The binder covered a surface of helices, loops and a short stretch of strand on a sigma-54 factor interaction domain-containing protein from the FCB group of bacteria. This surface mixed charged side chains with exposed aromatic rings, and the binder, an 89-residue miniprotein, lay against it with its third and fourth helices. Every effect described here comes from evaluating a predicted interface, so structures and outcomes alike were computed rather than measured.

Target sequence: MGAPDSVPFTTDPMVGESPAIRAIFDLIDRVATTPATVLITGESGTGKEVVARAIHHRSANTSSPFVSINCAGIPANLLEAELFGYEKDAFTEARISKKGLLELTEGGTAFLDEIGLMPLELQAKILSVLDTRTFRWLGGTKDIRANLRFVAATNEELEKAVATGRFRQDLFYRLKFVQISLPPLREGGG

Starting binder sequence: MSELKKYLKEKIKILKRNGVDTKEFEDALKKDLSLEELKELAQIMNMAFEEAVDERLNAGEDIEKLRKIGKEFSKVNYEFFKELDKEEQ

The predicted pose of the binder on its target:
């Protein structure tokens, strides 16, 4: 097969690709042409952001933004303000109105890294955005269309997080619309 | 196993109502499919659904109507994967 219509994540077929890596490239090619939410799982250092960028670059919007958002280590209210934006006076420190990252991602891809560590209160809001394709600024009343692709990544076993109440079960299954599981580095070589 | 196919048939009904050609999915469900093949089929249906919703939003269709359809489809998908996880135990 010499057709270039199924070009792997790299620009060339590579000697040494394992069957697992080839299956990942095939799924990337299939999902990239759709707006579907993708969950990427794998250990640290297995290339989750590289895969997210591959999905983005294989999409129809080659010049569109790719916005990376780390869900870990940020207080919930700050992450919320960063994602959704806010009106002036929506909270004590809101001196001016500001657009959020989701709005800045118009036409592109929002990469939600370490999704398993997203604060619970935000998980419900993200689920609503995934289901309705709309969101609002903090302190605002206008529905804003979320015209973007979500790609989420985690090195955490979300099943355990759901069982302990740290992650919402409904969000877990909504993220599993399309799942790409990356093999450990010890298995990725060919 | 029959519950998994039940949910996939429910997905097909929603897809048909929303203008998706489902012949390939219907033909696939007539076969004896493994759990992994059912999972893969469910994901392909999910991709088709997301594409159909996106196209209708871009065409200016009523957001509230599409929101209801989205919640309906997501509920069926939730039940499918919940049942799939039980079967894989």
């Amino acid at each position: 097969m010499g057709a270039p219509d199924s070009v792997p994540f790299t620009t060339d077929p590579m000697v040494g690709e394992s069957p697992a890596i080839r299956a990942i490239f095939d799924l990337i090619d299939r999902v990239a042409t759709t707006p579907a939410t993708v969950l990427i799982t794998g250990e640290s250092g297995t290339g989750k952001e590289v895969v997210a960028r591959a999905i983005h670059h294989r999409s129809a919007n080659t010049s569109s933004p790719f916005v990376s958002i780390n869900c870990a280590g940020i207080p919930a209210n700050l992450l919320e303000a960063e994602l959704f934006g806010y009106e002036k006076d929506a909270f004590t420190e809101a001196r001016i109105s500001k657009k959020g990252l989701l709005e800045l991602t118009e036409g592109g891809t929002a990469f939600l890294d370490e999704i398993g560590l997203m604060p619970l209160e935000l998980q419900a809001k993200i689920l609503s955005v995934l289901d309705t394709r709309t969101f609002r600024w903090l302190g605002g009343t206008k529905d804003i269309r979320a015209n973007l692709r979500f790609v989420a990544a985690t090195n955490e076993e979300l099943e355990k997080a759901v069982a302990t109440g740290r992650f919402r079960q409904d969000l877990f299954y909504r993220l599993k619309f399309v799942q790409i599981s990356l093999p450990p580095l010890r298995e990725g070589g060919g | 196993m029959s519950e998994l196919k039940k949910y996939l048939k429910e997905k097909i009904k929603i897809l048909k109502r929303n203008g998706v050609d489902t012949k390939e999915f219907e033909d696939a469900l007539k076969k004896d499919l493994s759990l992994e093949e059912l999972k893969e089929l469910a994901q392909i249906m999910n991709m088709a659904f997301e594409e159909a919703v996106d196209e209708r939003l871009n065409a200016g269709e009523d957001i509230e109507k599409l929101r209801k359809i989205g919640k309906e489809f997501s509920k069926v998908n939730y039940e499918f994967f919940k049942e799939l996880d039980k079967e894989e135990q």

Each variant carried mutations in the binder only and was compared with the running best, initially the starting design.

The pair p.Glu50Trp and p.Leu57Asn was predicted to be strongly deleterious. Binder Glu50 had formed salt bridges with target Arg133 and Arg174, hydrogen-bonded to the Thr37 backbone and packed against Pro35, Ala36 and Phe177. Binder Leu57 had rested on target Arg133. The variant could not be placed reliably, so its contacts were unknown, but a bulky, neutral indole presumably suited the arginines less than a carboxylate did.

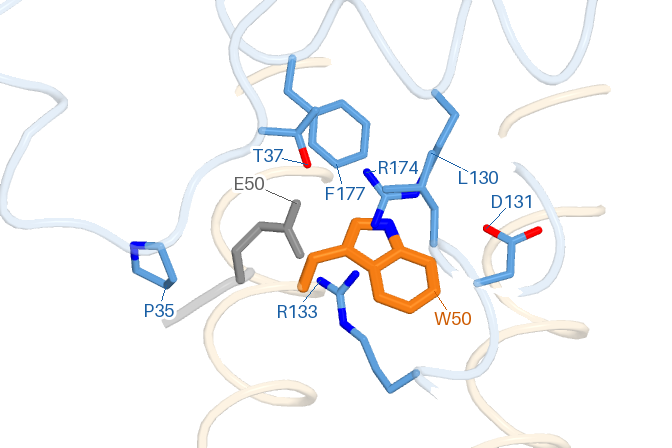
Binder p.Glu50Trp near target Thr37, Arg133, Arg174 and Phe177, with the old side chain gray, the new one orange and target residues blue. Only one of the repeated predictions is pictured each time, with dashes for its possible hydrogen bonds; a bond that most other predictions lack is treated as absent in the text.

Combining p.Glu51Leu, p.Lys82Leu and p.Asp85Tyr was computed to be unfavorable. Leucine at 51 still packed on target Pro35, but the other new residues made no lasting contact. Lys82 had lain against target Tyr173, while Asp85 had hydrogen-bonded to that tyrosine and paired with target Lys176. The cost may therefore have arisen at this end of helix 4.

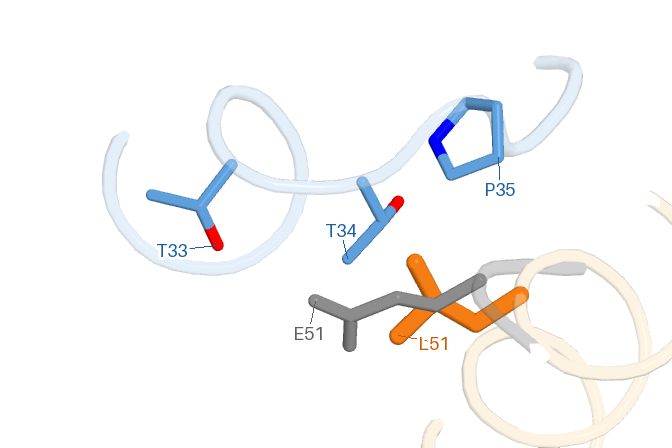
Binder p.Glu51Leu beside target Thr33, Thr34 and Pro35.

With p.Phe73Leu and p.Tyr78Leu, the design was less likely to bind, by the model. Position 73 lost its packing on target Phe177. Position 78 kept target Asp170 and Tyr173 but no longer reached Gln169, and binder Glu50 lost contact with target Thr37 and Phe177. The shorter leucines probably filled the interface less well.

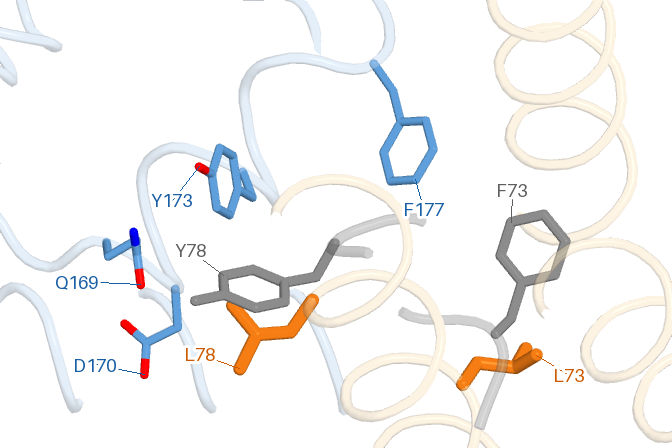
Binder p.Phe73Leu and p.Tyr78Leu with target Gln169, Asp170, Tyr173 and Phe177.

The mutations p.Glu50Tyr and p.Leu57Asp were expected to reduce affinity sharply. Tyrosine retained the glutamate's packing and hydrogen-bonded to target Arg174, but lacked its salt bridges and its bond to the Thr37 backbone. Asp57 exchanged packing on target Arg133 for a salt bridge to Arg145, which apparently could not compensate.

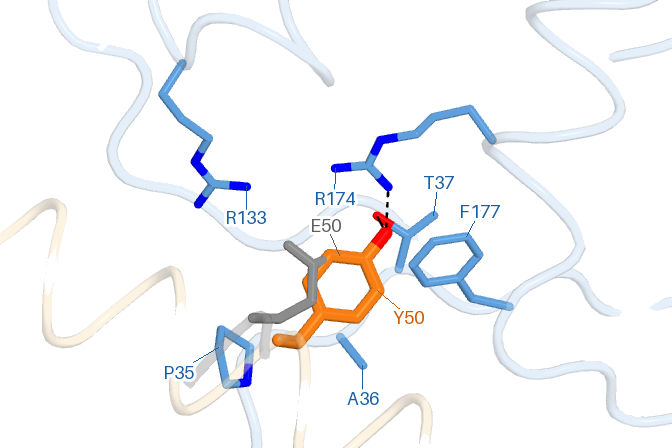
Binder p.Glu50Tyr among target Pro35, Thr37, Arg133, Arg174 and Phe177.

Together, p.Ser74Gln and p.Asn77Phe were predicted to diminish binding. Ser74 had hydrogen-bonded to target Asp131, whereas glutamine only grazed Asp170, Arg174 and Phe177. Phenylalanine at 77 extended the packing from target Phe177 to Tyr173 and Lys176, and binder Glu40 gained a salt bridge to target Arg30. The larger residues may have fitted poorly despite these added contacts.

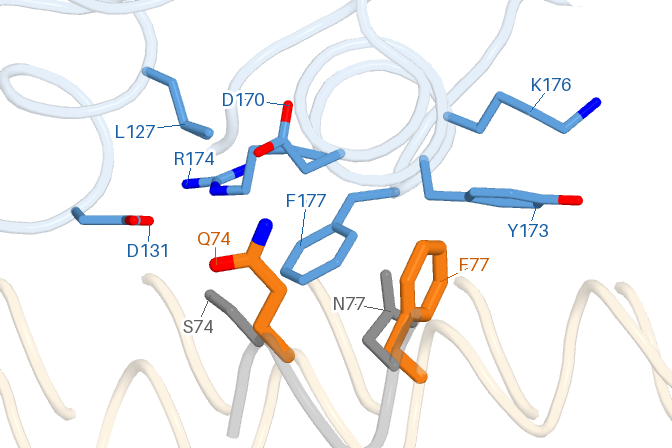
Binder p.Ser74Gln and p.Asn77Phe near target Asp131, Tyr173, Arg174, Lys176 and Phe177.

The variant with p.Ser74Met and p.Asp85Glu was computed to be unfavorable. Methionine traded the hydrogen bond to target Asp131 for packing on Arg174 and Phe177. Glu85 kept the salt bridge to target Lys176, but lost the bond to Tyr173 and approached the like-charged Glu159. Either crowding at 74 or repulsion at 85 could have been responsible.

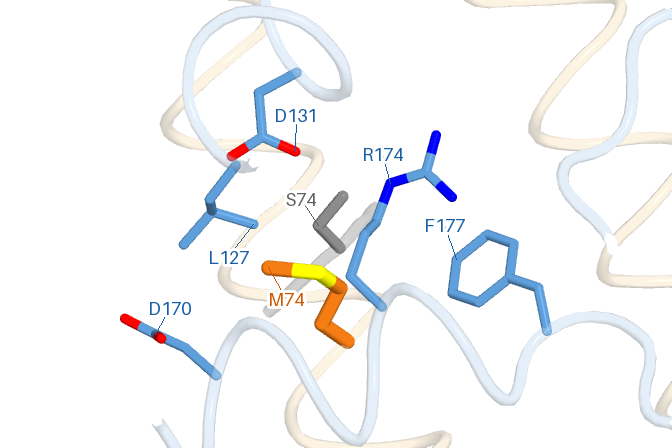
Binder p.Ser74Met near target Asp131, Arg174 and Phe177.

For p.Glu50Ile with p.Arg67Met, the predicted effect was severely deleterious. No dependable binding arrangement emerged. Isoleucine could offer neither charge nor hydrogen bonding to the target's arginines, a plausible cause, although Arg67, which had packed on target Thr132, was replaced at the same time.

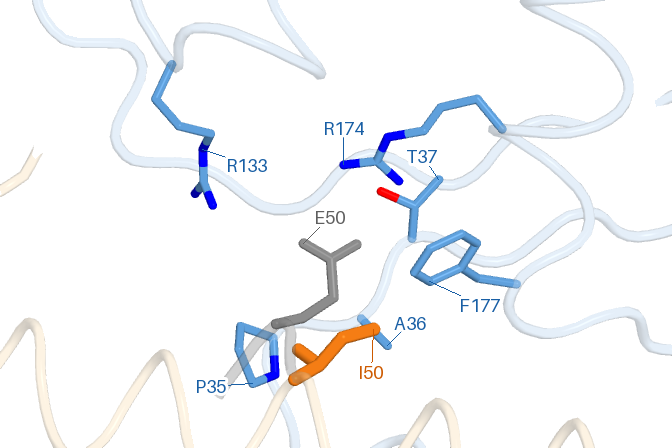
Binder p.Glu50Ile with target Pro35, Thr37, Arg133, Arg174 and Phe177.

Introducing p.Phe81Lys and p.Lys82Ile was expected to reduce affinity. Both original residues had packed on target Tyr173. Lys81 merely brushed target Lys176, itself positively charged, and Ile82 found no stable partner. Uncovering the tyrosine ring was a likely explanation.

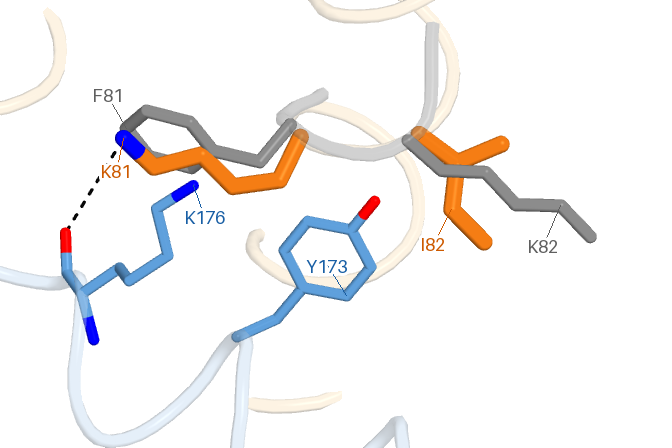
Binder p.Phe81Lys and p.Lys82Ile beside target Tyr173 and Lys176.

A variant bearing p.Gln43Phe, p.Glu51Trp and p.Tyr78Ser was far less likely to bind, by the model. Phe43 packed on target Arg30 and Val178 but lost the glutamine's bond to the Gln179 backbone, and Trp51 covered target Thr34 as well as Pro35. Ser78 retained only target Tyr173. Binder Ile44 and Met47 both lost target Arg30, and Met47 also lost Val178, suggesting that the new rings displaced helix 3.

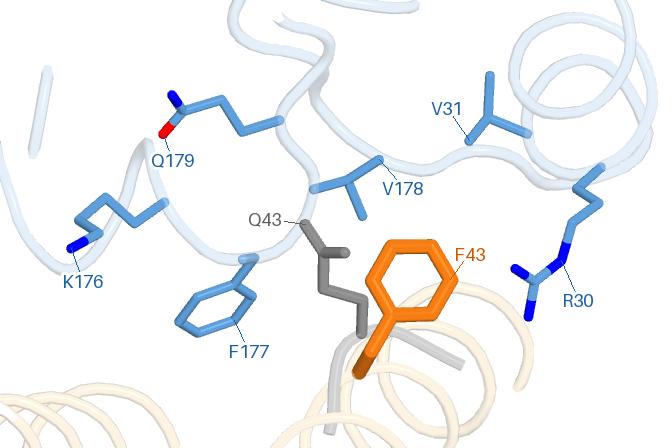
Binder p.Gln43Phe near target Arg30, Val178 and Gln179.

The conservative pair p.Asp54Glu and p.Leu57Ile was predicted to be neutral, and the starting design remained the running best. Glu54 stayed on target Pro35 but lacked the aspartate's salt bridges to Arg133 and Arg145. Ile57 packed on both target arginines, where leucine had touched only Arg133. Either those salt bridges mattered little or the extra packing offset their loss.

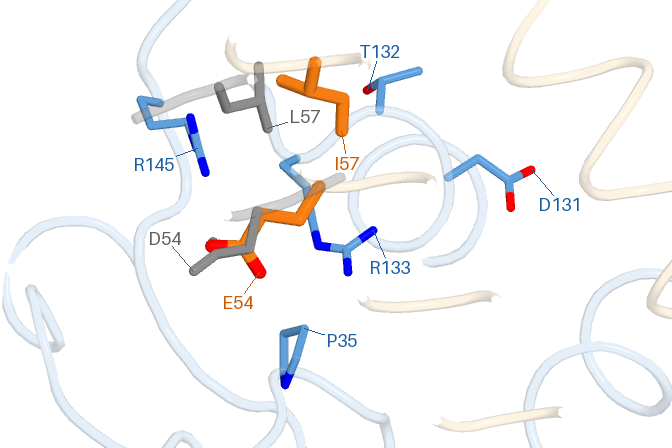
Binder p.Asp54Glu and p.Leu57Ile with target Pro35, Arg133 and Arg145.

The charge reversals p.Glu50Lys and p.Arg67Glu were computed to be highly unfavorable. The model gave no trustworthy complex. In the earlier arrangement, Lys50 would have brought a positive charge toward target Arg133 and Arg174, so repulsion was a reasonable inference. The effect of changing position 67, beside target Thr132, could not be separated.

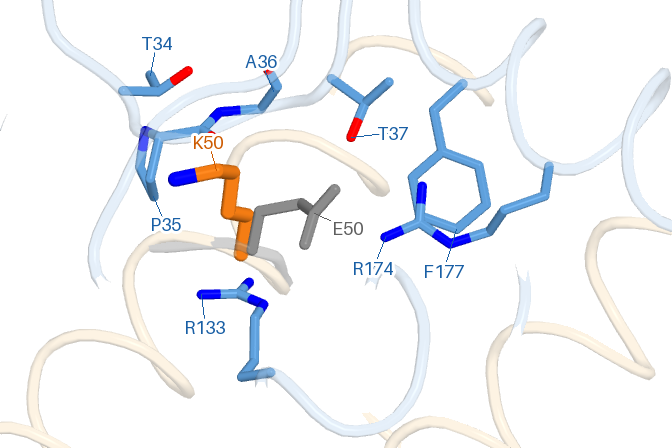
Binder p.Glu50Lys, laid onto the earlier design's pose, near target Thr37, Arg133, Arg174 and Phe177.

The mutations p.Gln43Asn and p.Phe81His were predicted to boost binding, and both entered the running best. Asparagine gave up the glutamine's contacts with target Val178 and Gln179 and only skimmed Lys176 and Phe177. Histidine kept a ring against target Tyr173 and also packed on Lys176, perhaps suiting this partly polar patch better than phenylalanine. Farther away, binder Arg67 paired with target Asp143 and binder Lys71 met target Thr132, so the gain could not be assigned to one site.

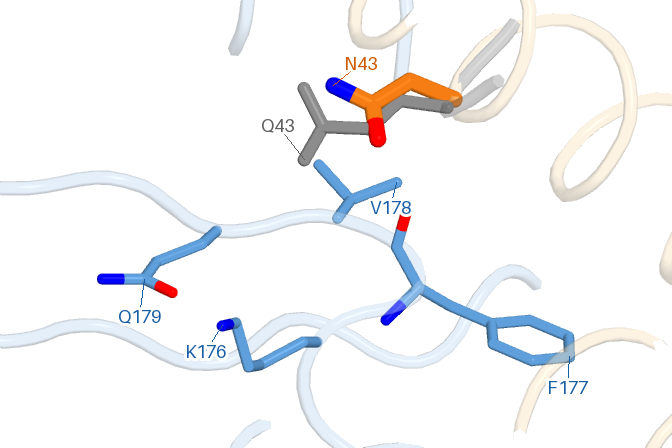
Binder p.Gln43Asn beside target Lys176, Phe177, Val178 and Gln179.

On this background, p.Glu50Phe with p.Lys82Leu was expected to reduce affinity greatly. The binder's position became uncertain. Lys82 had by then been making only slight contact with target Tyr173, whereas Glu50 still engaged target Thr37, Arg133 and Arg174. Losing the carboxylate was thus the more probable cause.

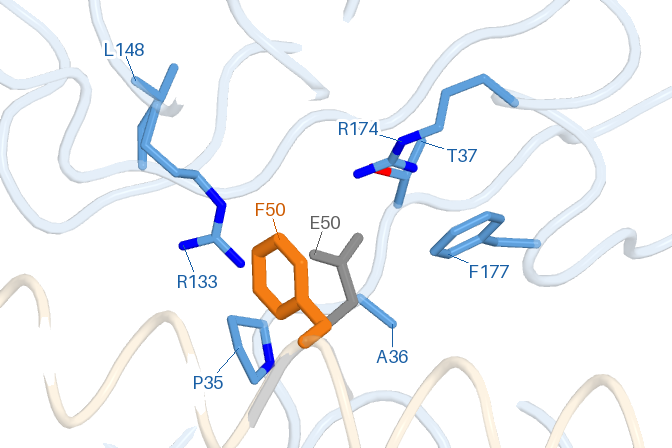
Binder p.Glu50Phe, laid onto the earlier design's pose, near target Thr37, Arg133, Arg174 and Phe177.

The pair p.Gly70Asn and p.Tyr78Met was predicted to be beneficial and was carried forward. Glycine had scarcely reached target Asp131, but asparagine packed on it and hydrogen-bonded to its backbone and to Arg174, seemingly filling a polar gap. Methionine kept packing on target Gln169 and Tyr173 without the tyrosine's hydrogen bond or its contact with Asp170. Binder Phe49 also gained target Phe177, while binder Arg67 moved from target Thr134 and Asp143 to Ser128.

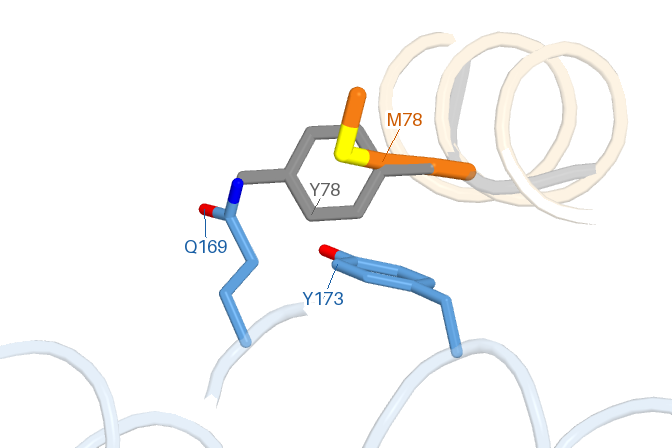
Binder p.Tyr78Met with target Gln169 and Tyr173, the old binder laid onto the new pose.

Adding p.Glu40Ala and p.Ile63Lys was computed to make little difference, and neither was kept. Alanine abolished the salt bridge from position 40 to target Arg30. Lys63 formed one with target Asp143, but lost the isoleucine's packing on Thr132 and came close to the positive Arg136. These gains and losses may have cancelled.

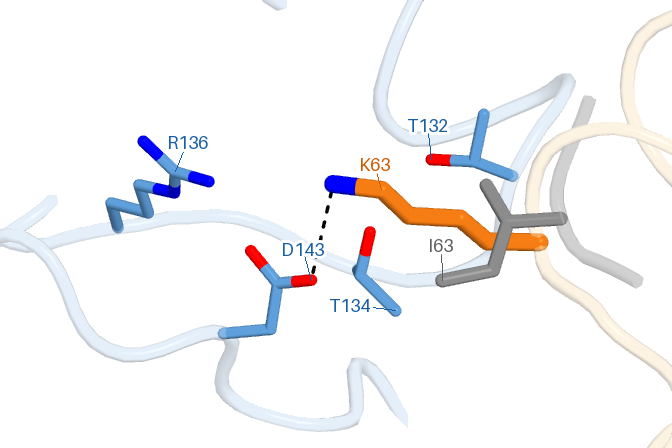
Binder p.Ile63Lys among target Thr132, Thr134, Arg136 and Asp143.

The combination of p.Glu50Thr, p.Glu51Leu and p.Leu66Phe was predicted to diminish binding markedly. Threonine still packed on target Pro35 and Ala36 but no longer engaged Thr37, Arg133, Arg174 or Phe177. Leu51 had only a weak hold on target Pro35, while Phe66 gained packing on target Arg133. A short, uncharged residue at 50 apparently could not stand in for glutamate.

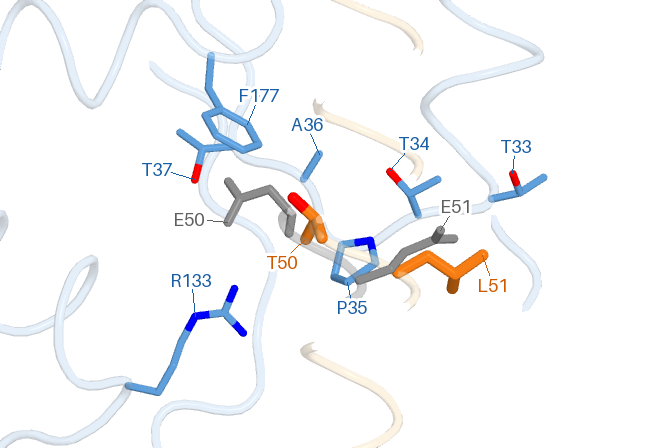
Binder p.Glu50Thr and p.Glu51Leu near target Pro35, Ala36, Thr37, Arg133 and Phe177.

By the model, p.Asp54Tyr with p.Met78Trp made binding less likely. Tyr54 stayed on target Pro35 and exchanged a salt bridge to Arg133 for a hydrogen bond to Asn147. Trp78 touched the same target residues as methionine, but binder Lys82 lost target Tyr173, possibly crowded out by the indole.

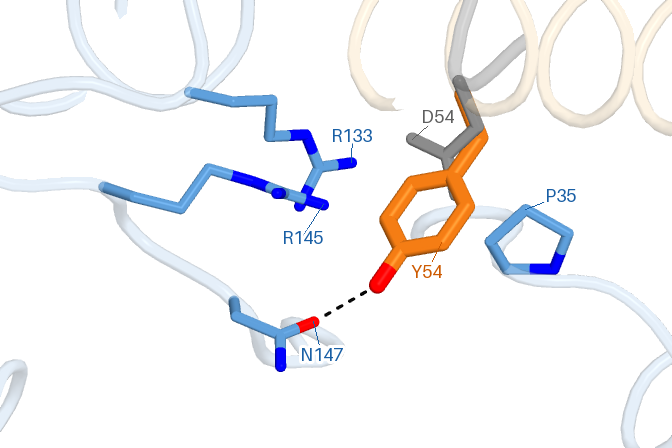
Binder p.Asp54Tyr with target Pro35, Arg133, Arg145 and Asn147.

Jointly, p.Ile44Glu, p.Ile63Pro and p.Lys71Arg were expected to enhance affinity, and all were retained. Glu44 preserved packing on target Arg30 and took over the salt bridge from binder Glu40. Pro63 kept target Thr132 and Thr134 but not Asp143. Arg71 maintained the salt bridge to target Asp131 and added packing on it and on Leu127, despite lying near the positive Arg174. Pairing charge with packing may have helped, although no mutation was tested alone.

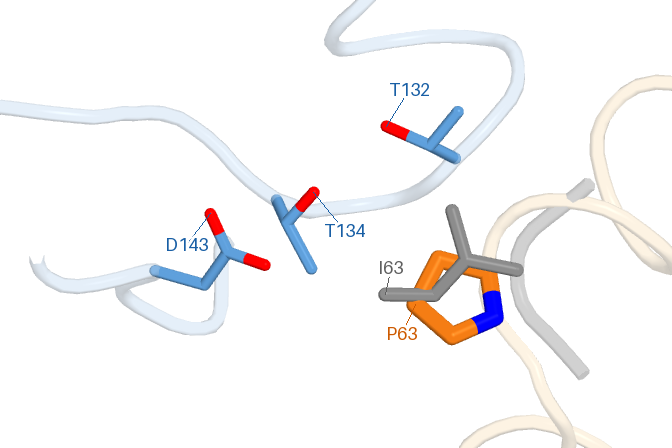
Binder p.Ile63Pro beside target Thr132, Thr134 and Asp143.

This variant was the best overall. It carried p.Gln43Asn, p.Ile44Glu, p.Ile63Pro, p.Gly70Asn, p.Lys71Arg, p.Tyr78Met and p.Phe81His, had a confidently modelled interface, and was predicted to be far more likely to bind than the starting design.

Final binder sequence: MSELKKYLKEKIKILKRNGVDTKEFEDALKKDLSLEELKELANEMNMAFEEAVDERLNAGEDPEKLRKINREFSKVNMEFHKELDKEEQ

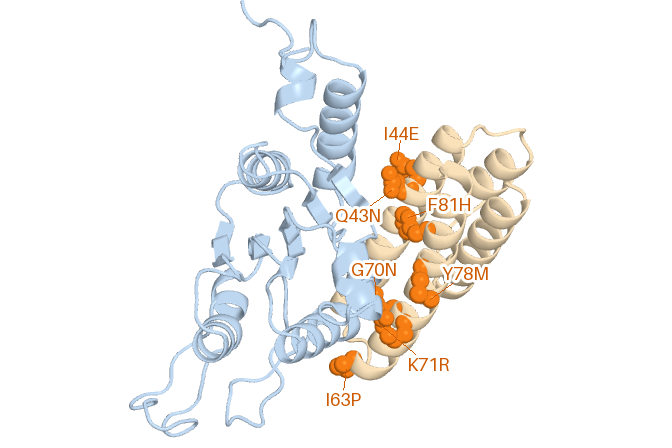
The whole final complex, with the target pale blue, the binder pale orange and side chains that differ from the start shown as orange spheres.

The predictions favored, above all, glutamate at binder position 50, facing target Thr37 and the nearby arginines. Every variant that replaced it fared far worse, though each also carried another mutation. On helix 3, they also favored an acid at 44 against target Arg30, with Met47 packing on Arg30, Val31 and Thr34. On helix 4, they favored asparagine at 70 and arginine at 71 around target Asp131. Binder Phe49, Phe73 and the compact Asn46, Ser74 and Asn77 surrounded target Phe177, while Met78, His81 and Lys82 covered target Tyr173. Positions 40, 54, 57 and 63 tolerated some change. The predictions argued against neutral or positive residues at 50, enlarging 74, placing bulky rings together at 43 and 51, and stripping away the packing on target Tyr173 or Phe177.